Tuning a nanobody against a Bacteroidales DNA polymerase subunit beta

The most distinctive residue of this site is a lysine on a target helix, which the starting nanobody surrounds with backbone hydrogen bonds from its CDR3 loop. The target is DNA polymerase subunit beta from Bacteroidales, possibly just one domain of it. All structures and outcomes here are computed from models of the interface, not measured.

Target sequence: MRSLNEYIEIIRKCSDVLRSYFGVTSLRIFGSVARNEQKEDSDVDVCVDMKPNLFLHVELKKFLEEQFGCPVDVVRFHKNMNDFLRRQIEKDGILISL

Starting nanobody: EVQLVESGGGLVQPGRSLTLSCAASGFTVSTYMMGWYRQAPGKQRELVAAIVGERALAADSVKGRFTISRDNAKNSIYLQMNSLRPEDTALYYCAAIDLLSESDDKYWGQGTQVTVSS

This is the structural model for those sequences.
């Protein structure tokens, strides 16, 4: 797997596509990668601010998996999301300015 | 050594079509994220369309009118622009990003002017 900084750099290189096609206004990496605890079989967890759209959500997951070369779990931030997950993202999430 | 050369710009009437071309040298277009950007006077440069792997994406502002494509045999990308409007008037740039390298370099062409006017 790549380091946190390597994933951040890929996101920054894709920022125009993330904003202009997917409508992502902010992105956080969280989970094991954000804690520098990733292992060979780890997923990359990302939380995004974007308008709800099931098609774009599926496309975004596939897009990031193609660029990262590993499985990616994409979660859209919303006020009714699971409280444990929200607190984890707020505690450990690394904000990437797009 | 990386070079991008745009062509195909010009003056066209509203409602007409135009195809832009970008020939690349120094790298293989299929291994990069390739894109078309545009910049109107007094505006920021904005992404119009991108192609990476098998995925071709158009910005919301031009969705349904503009289509990016790639020809690997000619090491080129294209932008098909249909139903052109005066607000599409801009300098159009080809861009390339190597997502796999540790460099954050983005390569740009010199641009080709598109002017949509009666």
């Amino acid at each position: 797997m790549r380091s946190l900084n390597e994933y951040i750099e890929i996101i920054r290189k894709c920022s125009d596509v993330l904003r202009s096609y997917f409508g992502v206004t902010s992105l956080r990496i969280f989970g094991s990668v954000a804690r520098n605890e990733q292992k060979e079989d780890s997923d990359v967890d990302v939380c995004v601010d974007m308008k709800p759209n099931l098609f774009l959500h599926v496309e975004l997951k596939k897009f990031l998996e193609e660029q990262f070369g590993c499985p990616v779990d994409v979660v859209r931030f919303h006020k009714n999301m699971n409280d444990f997950l929200r607190r984890q993202i707020e505690k450990d999430g690394i904000l990437i300015s797009l | 050594e990386v070079q991008l050369v745009e062509s195909g710009g010009g003056l066209v009437q509203p409602g007409r079509s135009l195809t832009l071309s970008c020939a690349a040298s120094g790298f293989t277009v299929s291994t990069y994220m390739m894109g078309w950007y545009r910049q109107a006077p007094g505006k920021q440069r904005e992404l119009v369309a991108a192609i990476v792997g098998e995925r071709a994406l158009a910005a919301d502002s031009v969705k349904g009118r503009f289509t990016i494509s790639r020809d690997n045999a000619k090491n080129s990308i294209y932008l098909q622009m249909n139903s052109l409007r005066p607000e599409d008037t801009a300098l159009y740039y080809c861009a390339a990003i190597d997502l796999l390298s540790e460099s954050d370099d983005k390569y740009w062409g010199q641009g080709t002017q598109v002017t949509v006017s009666s």

Numbering runs sequentially along each chain, without an antibody scheme. The lysine is the target's Lys13. Around it lie the acidic Glu6, Glu9 and Asp16, and further along the target offers a hydrophobic patch of Val17, Tyr21, Phe22 and Phe63, bordered by Glu66.

Every change is in the nanobody. Each mutant is made from the running best and compared with it, and its changes are dropped unless described as kept.

1. Ala50Ile enlarges a CDR2 residue that only grazes the target's Val17. The change is expected to hurt. The mutant has no reliable placement on the target, so there are no new contacts to read, but there may be too little room for a branched side chain.

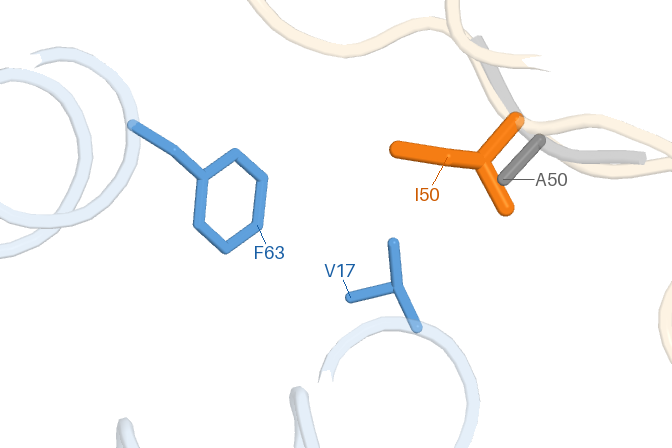
Ala50Ile beside target Val17 and Phe63, with the old side chain gray, the new one orange and target residues blue. Dashes in these pictures mark polar contacts in a single prediction; the description keeps to bonds found in a majority of the models.

2. Val52Asn/Ser101Tyr alters a CDR2 valine resting against target Phe63 and a CDR3 serine with a backbone hydrogen bond to target Lys13. Together they are expected to hurt badly, and the modelled complex becomes uncertain. A polar amide is plausibly a poor partner for a phenyl ring, though this pair cannot show which change is responsible.

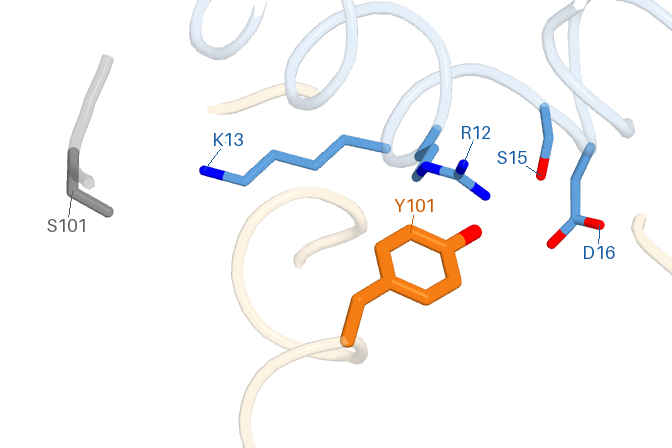
Ser101Tyr laid onto the earlier design's pose, with target Arg12, Lys13, Ser15 and Asp16.

3. Arg55Asn shortens a CDR2 residue that lies against target Phe63 and forms a salt bridge with target Glu66. This is expected to hurt. No dependable binding arrangement emerges, perhaps because asparagine has neither the charge for the bridge nor the long stem to cover the ring.

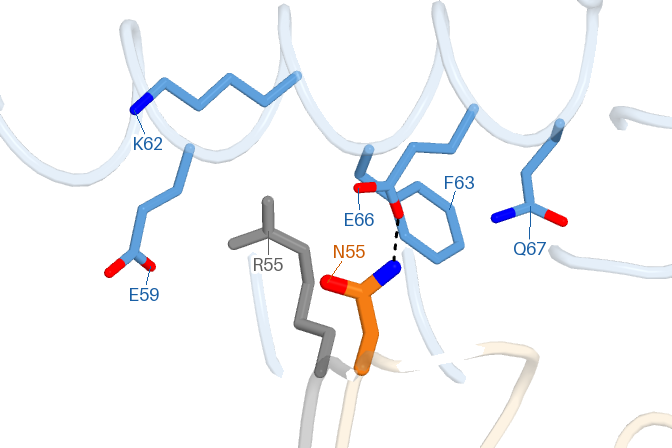
Arg55Asn with target Glu59, Lys62, Phe63, Glu66 and Gln67.

4. Arg55Tyr/Ala58Met replaces the same arginine, the partner of target Phe63 and Glu66, along with a CDR2 alanine that brushes target Tyr21. The combination is expected to hurt, leaving the nanobody's position unresolved. Losing the positive charge could explain it, but the methionine may contribute too.

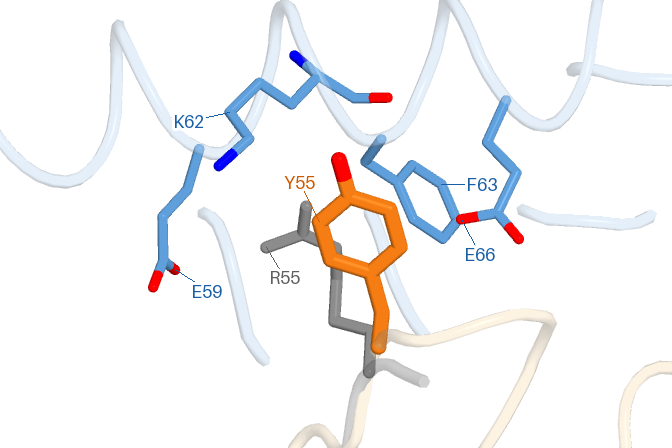
Arg55Tyr near target Glu59, Lys62, Phe63 and Glu66.

5. Ser103Tyr puts a ring on a CDR3 position that hydrogen-bonds to target Lys13 through the backbone. It is expected to hurt a great deal. The prediction does not settle on a complex. Since tyrosine has the same backbone groups, one possible cause is that its bulk disturbs the shape of the loop.

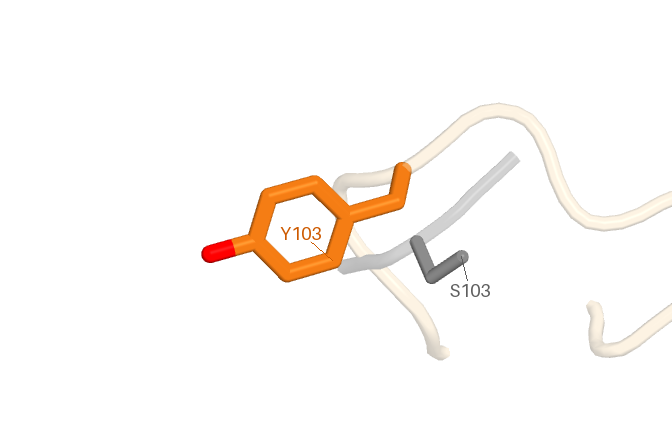
Ser103Tyr, with no target residue close enough to draw.

6. Arg55Lys offers a different positive side chain where arginine meets target Phe63 and Glu66. The swap is expected to hurt. Lysine makes neither contact and only skims target Glu59, while the nanobody's Leu99 loses touch with target Cys14. Charge alone seems insufficient, and arginine's reach and flat guanidinium group probably matter.

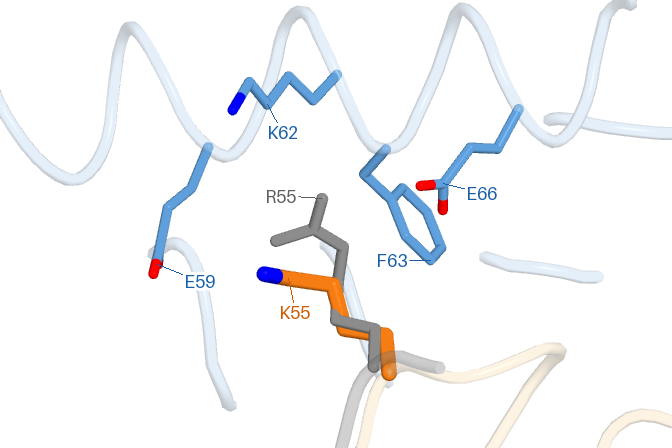
Arg55Lys with target Glu59, Lys62, Phe63 and Glu66.

7. Leu100Arg/Glu102Tyr changes a CDR3 leucine in marginal contact with target Arg2 and a glutamate sitting close to the like-charged target Glu6. The pair is expected to help, and both changes are kept in the running best. Tyr102 hydrogen-bonds to Glu6, while Arg100 finds no consistent partner. Relief of charge repulsion is a likely reason, although arginine could also favor this acidic region from a distance, and neither change is tested alone.

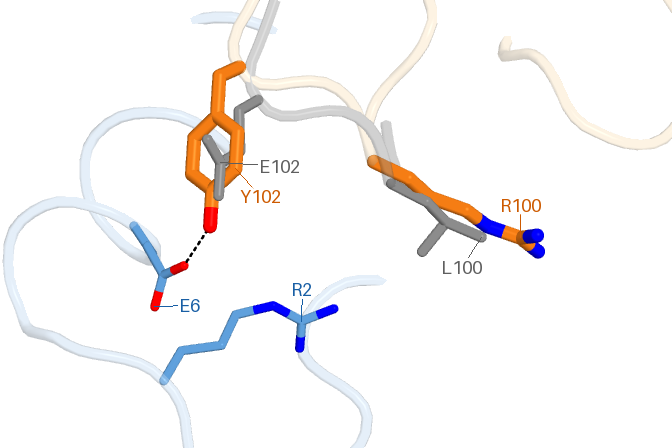
Leu100Arg/Glu102Tyr with target Arg2 and Glu6.

8. Asp104Ile removes another CDR3 acid, this one near target Glu9. It is expected to hurt severely, and no trustworthy complex results. The contacts do not explain this, since the change removes an apparent repulsion. A hydrophobic, beta-branched residue may simply suit this part of the loop poorly.

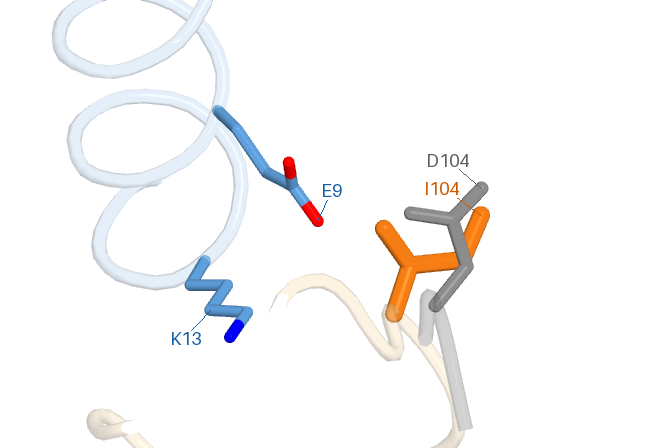
Asp104Ile beside target Glu9 and Lys13.

9. Met33Ile exchanges the CDR1 methionine that leans on target Cys14. This one is expected to hurt. Isoleucine contacts target Lys13 instead, and the nanobody's Leu99 gains a backbone hydrogen bond to that lysine. Those additions apparently do not make up for the fit of the longer, more flexible methionine.

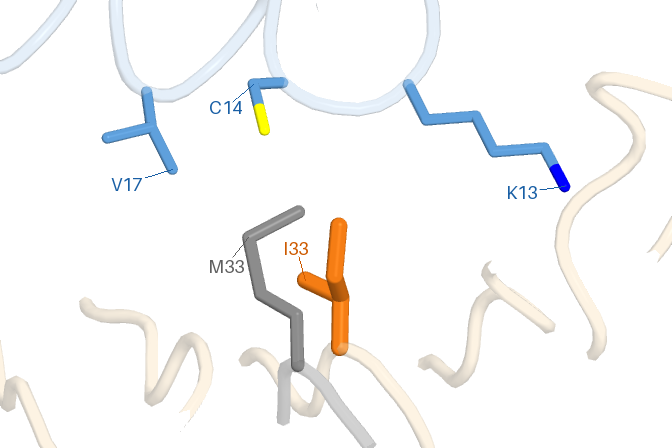
Met33Ile with target Lys13, Cys14 and Val17.

10. Tyr102Val replaces the CDR3 tyrosine that hydrogen-bonds to target Glu6. Little difference is expected, so tyrosine stays. Valine loses the bond and makes only glancing contact with target Lys13. That suggests the gain in mutant 7 owes more to removing glutamate, adding arginine, or both, than to the new hydrogen bond.

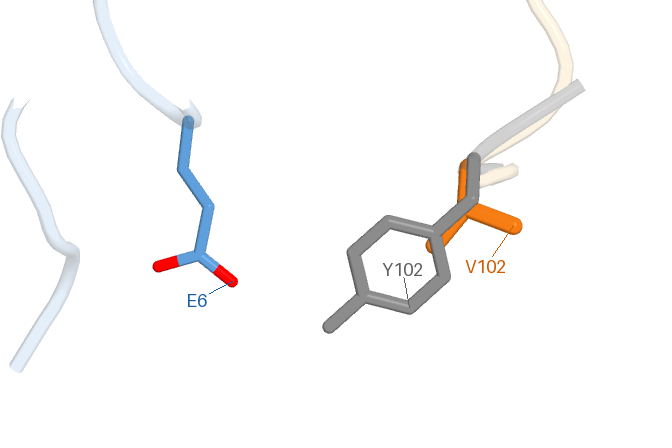
Tyr102Val next to target Glu6.

11. Leu99Glu places an acid where a CDR3 leucine nestles against target Lys13 and Cys14. The change is expected to hurt heavily, and the nanobody can no longer be placed with confidence. A nearby lysine does not guarantee a salt bridge: this position probably needs nonpolar contact, and partly burying a carboxylate is costly.

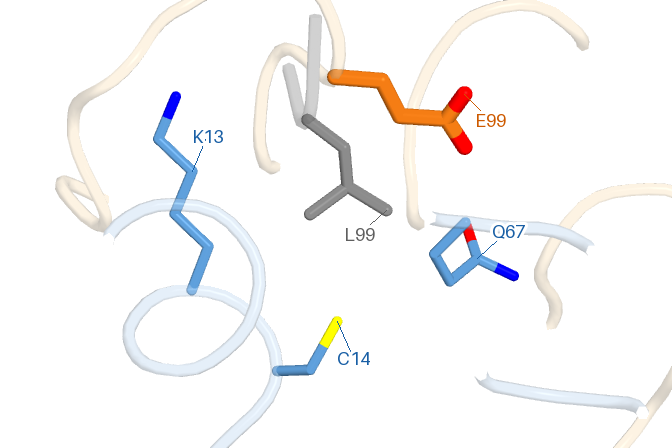
Leu99Glu laid onto the earlier design's pose, with target Lys13, Cys14 and Gln67.

12. Leu57Tyr makes an aromatic residue of a CDR2 leucine that touches target Tyr21 and Phe63 in the running best. It is expected to help and is kept. Tyrosine holds both contacts and also reaches target Val17 and Phe22, although the nanobody's Arg55 gives up its contact with Phe63. The broader ring appears to fill the hydrophobic patch more completely.

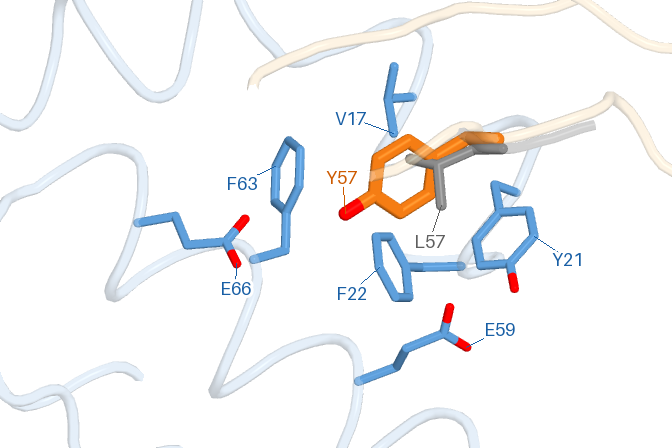
Leu57Tyr among target Val17, Tyr21, Phe22, Glu59, Phe63 and Glu66.

13. Tyr57Lys/Ser103Asn changes the tyrosine covering that patch and the CDR3 serine whose backbone bonds to target Lys13. This mutant is expected to hurt greatly. It yields no credible binding geometry. A charge among the target's hydrophobic residues is the natural suspect, but an effect of asparagine on the loop cannot be excluded.

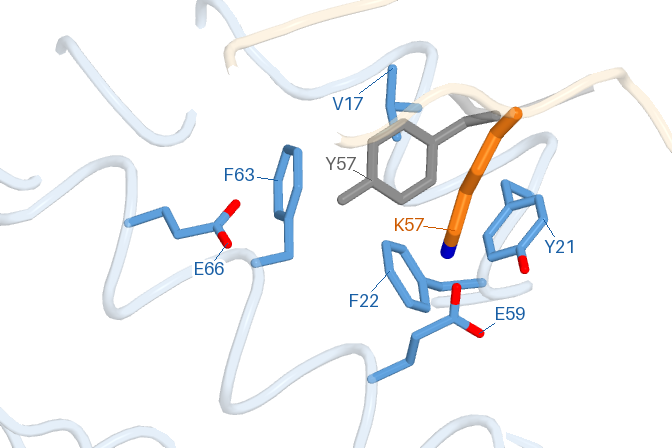
Tyr57Lys laid onto the earlier design's pose, near target Val17, Tyr21, Phe22 and Phe63.

14. Ser103Glu alters that serine alone, at its backbone link to target Lys13. It is expected neither to help nor to hurt, and serine remains. Glutamate preserves the hydrogen bond, as a backbone interaction allows. The position evidently accepts a longer, flexible side chain, even though it does not accept tyrosine in the starting design.

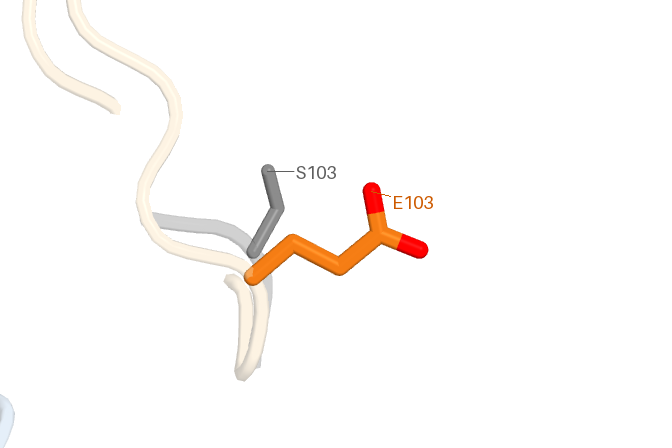
Ser103Glu, with no target residue near enough to be shown.

15. Ala58Pro replaces the CDR2 alanine at the edge of target Tyr21. The change is expected to help substantially and is kept. Proline sits against the tyrosine, and the nanobody's framework Asp60 gains a backbone-to-backbone hydrogen bond with target Ser20. Proline pairs well with aromatic rings and restricts the main chain, so it may both add contact and hold the neighboring segment in position.

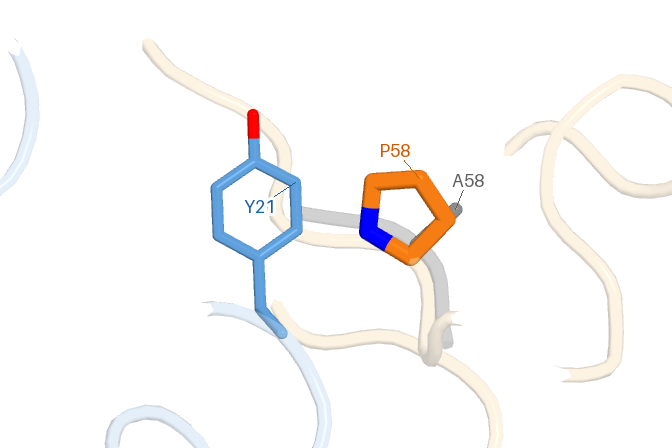
Ala58Pro beside target Tyr21.

16. Tyr57Asp/Ser103Asp introduces acids at the CDR2 residue spanning the target's hydrophobic patch and the CDR3 residue bonded to target Lys13. They are expected to hurt sharply, with no well-defined complex. Aspartate is short and strongly hydrated, so it is probably a poor substitute for the ring at 57, though the second change again prevents a clean assignment.

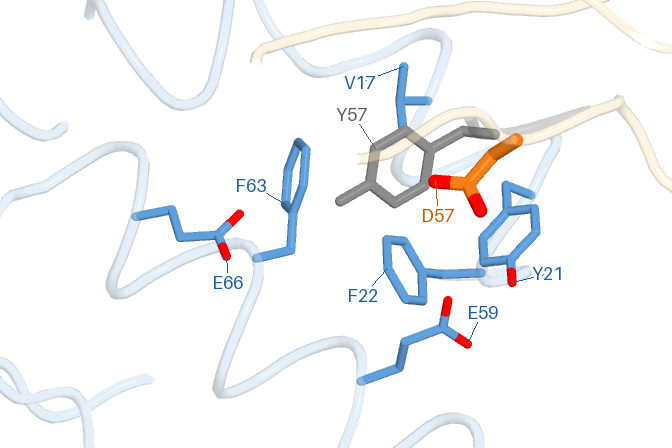
Tyr57Asp laid onto the earlier design's pose, near target Val17, Tyr21, Phe22 and Phe63.

17. Leu99Tyr enlarges the CDR3 leucine, which now rests against target Lys13. The substitution is expected to hurt. Tyrosine lies against target Gln67 and leaves the lysine. Taken with the glutamate result, this suggests that a moderately sized aliphatic side chain fits best here.

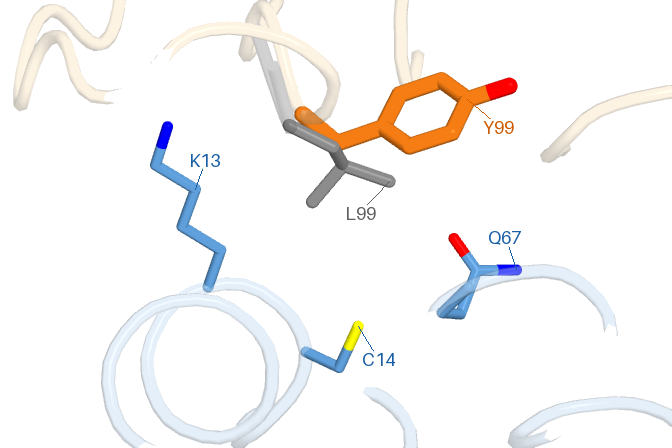
Leu99Tyr with target Lys13, Cys14 and Gln67.

18. Pro58Val/Ser103Gln replaces the proline on target Tyr21 and the serine linked to target Lys13. The pair is expected to hurt considerably. Gln103 retains the backbone bond, but Val58 scarcely reaches Tyr21, and the bond between nanobody Asp60 and target Ser20 disappears. Because this reverses the contacts gained in mutant 15, losing proline is the likelier cause, although glutamine is not tested separately.

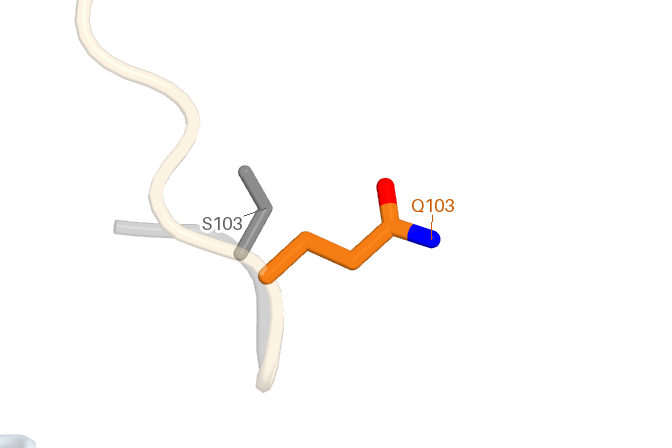
Ser103Gln, with no target residue within drawing range.

19. Ser101Tyr/Asp104His changes a CDR3 serine with a backbone bond to target Lys13 and the aspartate near target Glu9. The expected effect is about neutral, so the running best stands. Tyr101 lies against target Arg2, Glu6 and Ile10, His104 has no lasting contact, and nanobody Arg100 gains a backbone bond to Lys13. Meanwhile nanobody Ile97 leaves Lys13, and nanobody Lys106 loses its salt bridge to target Asp16. Gains and losses seem to cancel. The result also casts some suspicion on Val52Asn in mutant 2, though the backgrounds differ.

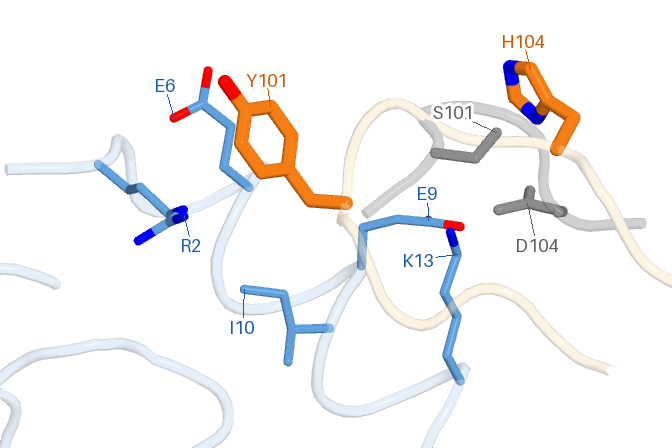
Ser101Tyr/Asp104His, with the old binder laid onto the new pose, beside target Arg2, Glu6, Glu9, Ile10 and Lys13.

The best design overall carries Leu57Tyr/Ala58Pro/Leu100Arg/Glu102Tyr. Together these changes are expected to help greatly relative to the start, and the interface is predicted with confidence.

Final nanobody: EVQLVESGGGLVQPGRSLTLSCAASGFTVSTYMMGWYRQAPGKQRELVAAIVGERAYPADSVKGRFTISRDNAKNSIYLQMNSLRPEDTALYYCAAIDLRSYSDDKYWGQGTQVTVSS

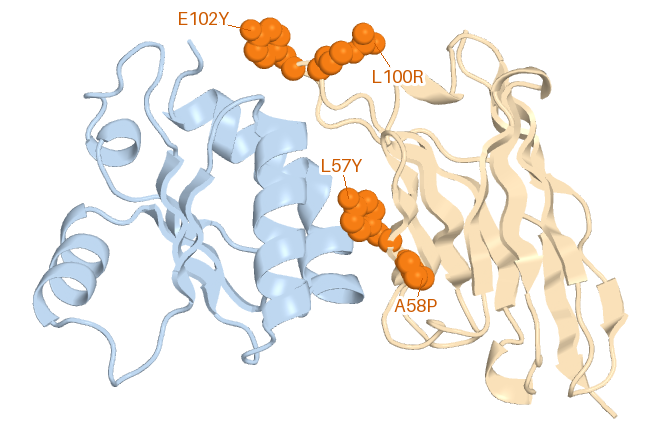
The whole final complex, with the target pale blue, the nanobody pale orange and side chains that differ from the start as orange spheres.

So what does this target want from a binder? In CDR2, the predictions favor tyrosine at 57, spread across target Val17, Tyr21, Phe22 and Phe63, followed by proline at 58 against Tyr21, with the nanobody's Asp60 backbone meeting target Ser20. At 55 they prefer arginine, bridging to target Glu66, even over lysine. The nanobody's framework Tyr37 and Leu47 also contact the target around Asp16, but no mutant tests them.

In CDR3, the predictions favor a loop that presents the backbone of residues 98, 101 and 103 to target Lys13, with the aliphatic Ile97 and Leu99 alongside and Lys106 paired with target Asp16. Position 102 does about equally well with tyrosine or valine, both uncharged, when arginine is at 100. Position 103 takes serine or glutamate.

The predictions argue against enlarging the nanobody's Ala50 to isoleucine, putting isoleucine at 33 or 104, putting tyrosine at 99 or 103, or placing an acid at 99. A charge at 57 and a polar residue at 52 also look unfavorable, though that evidence comes only from paired changes. Finally, an apparent charge clash is not always worth removing: nanobody Asp104 still sits near target Glu9 in the best design, and neither mutant that replaces it is expected to help.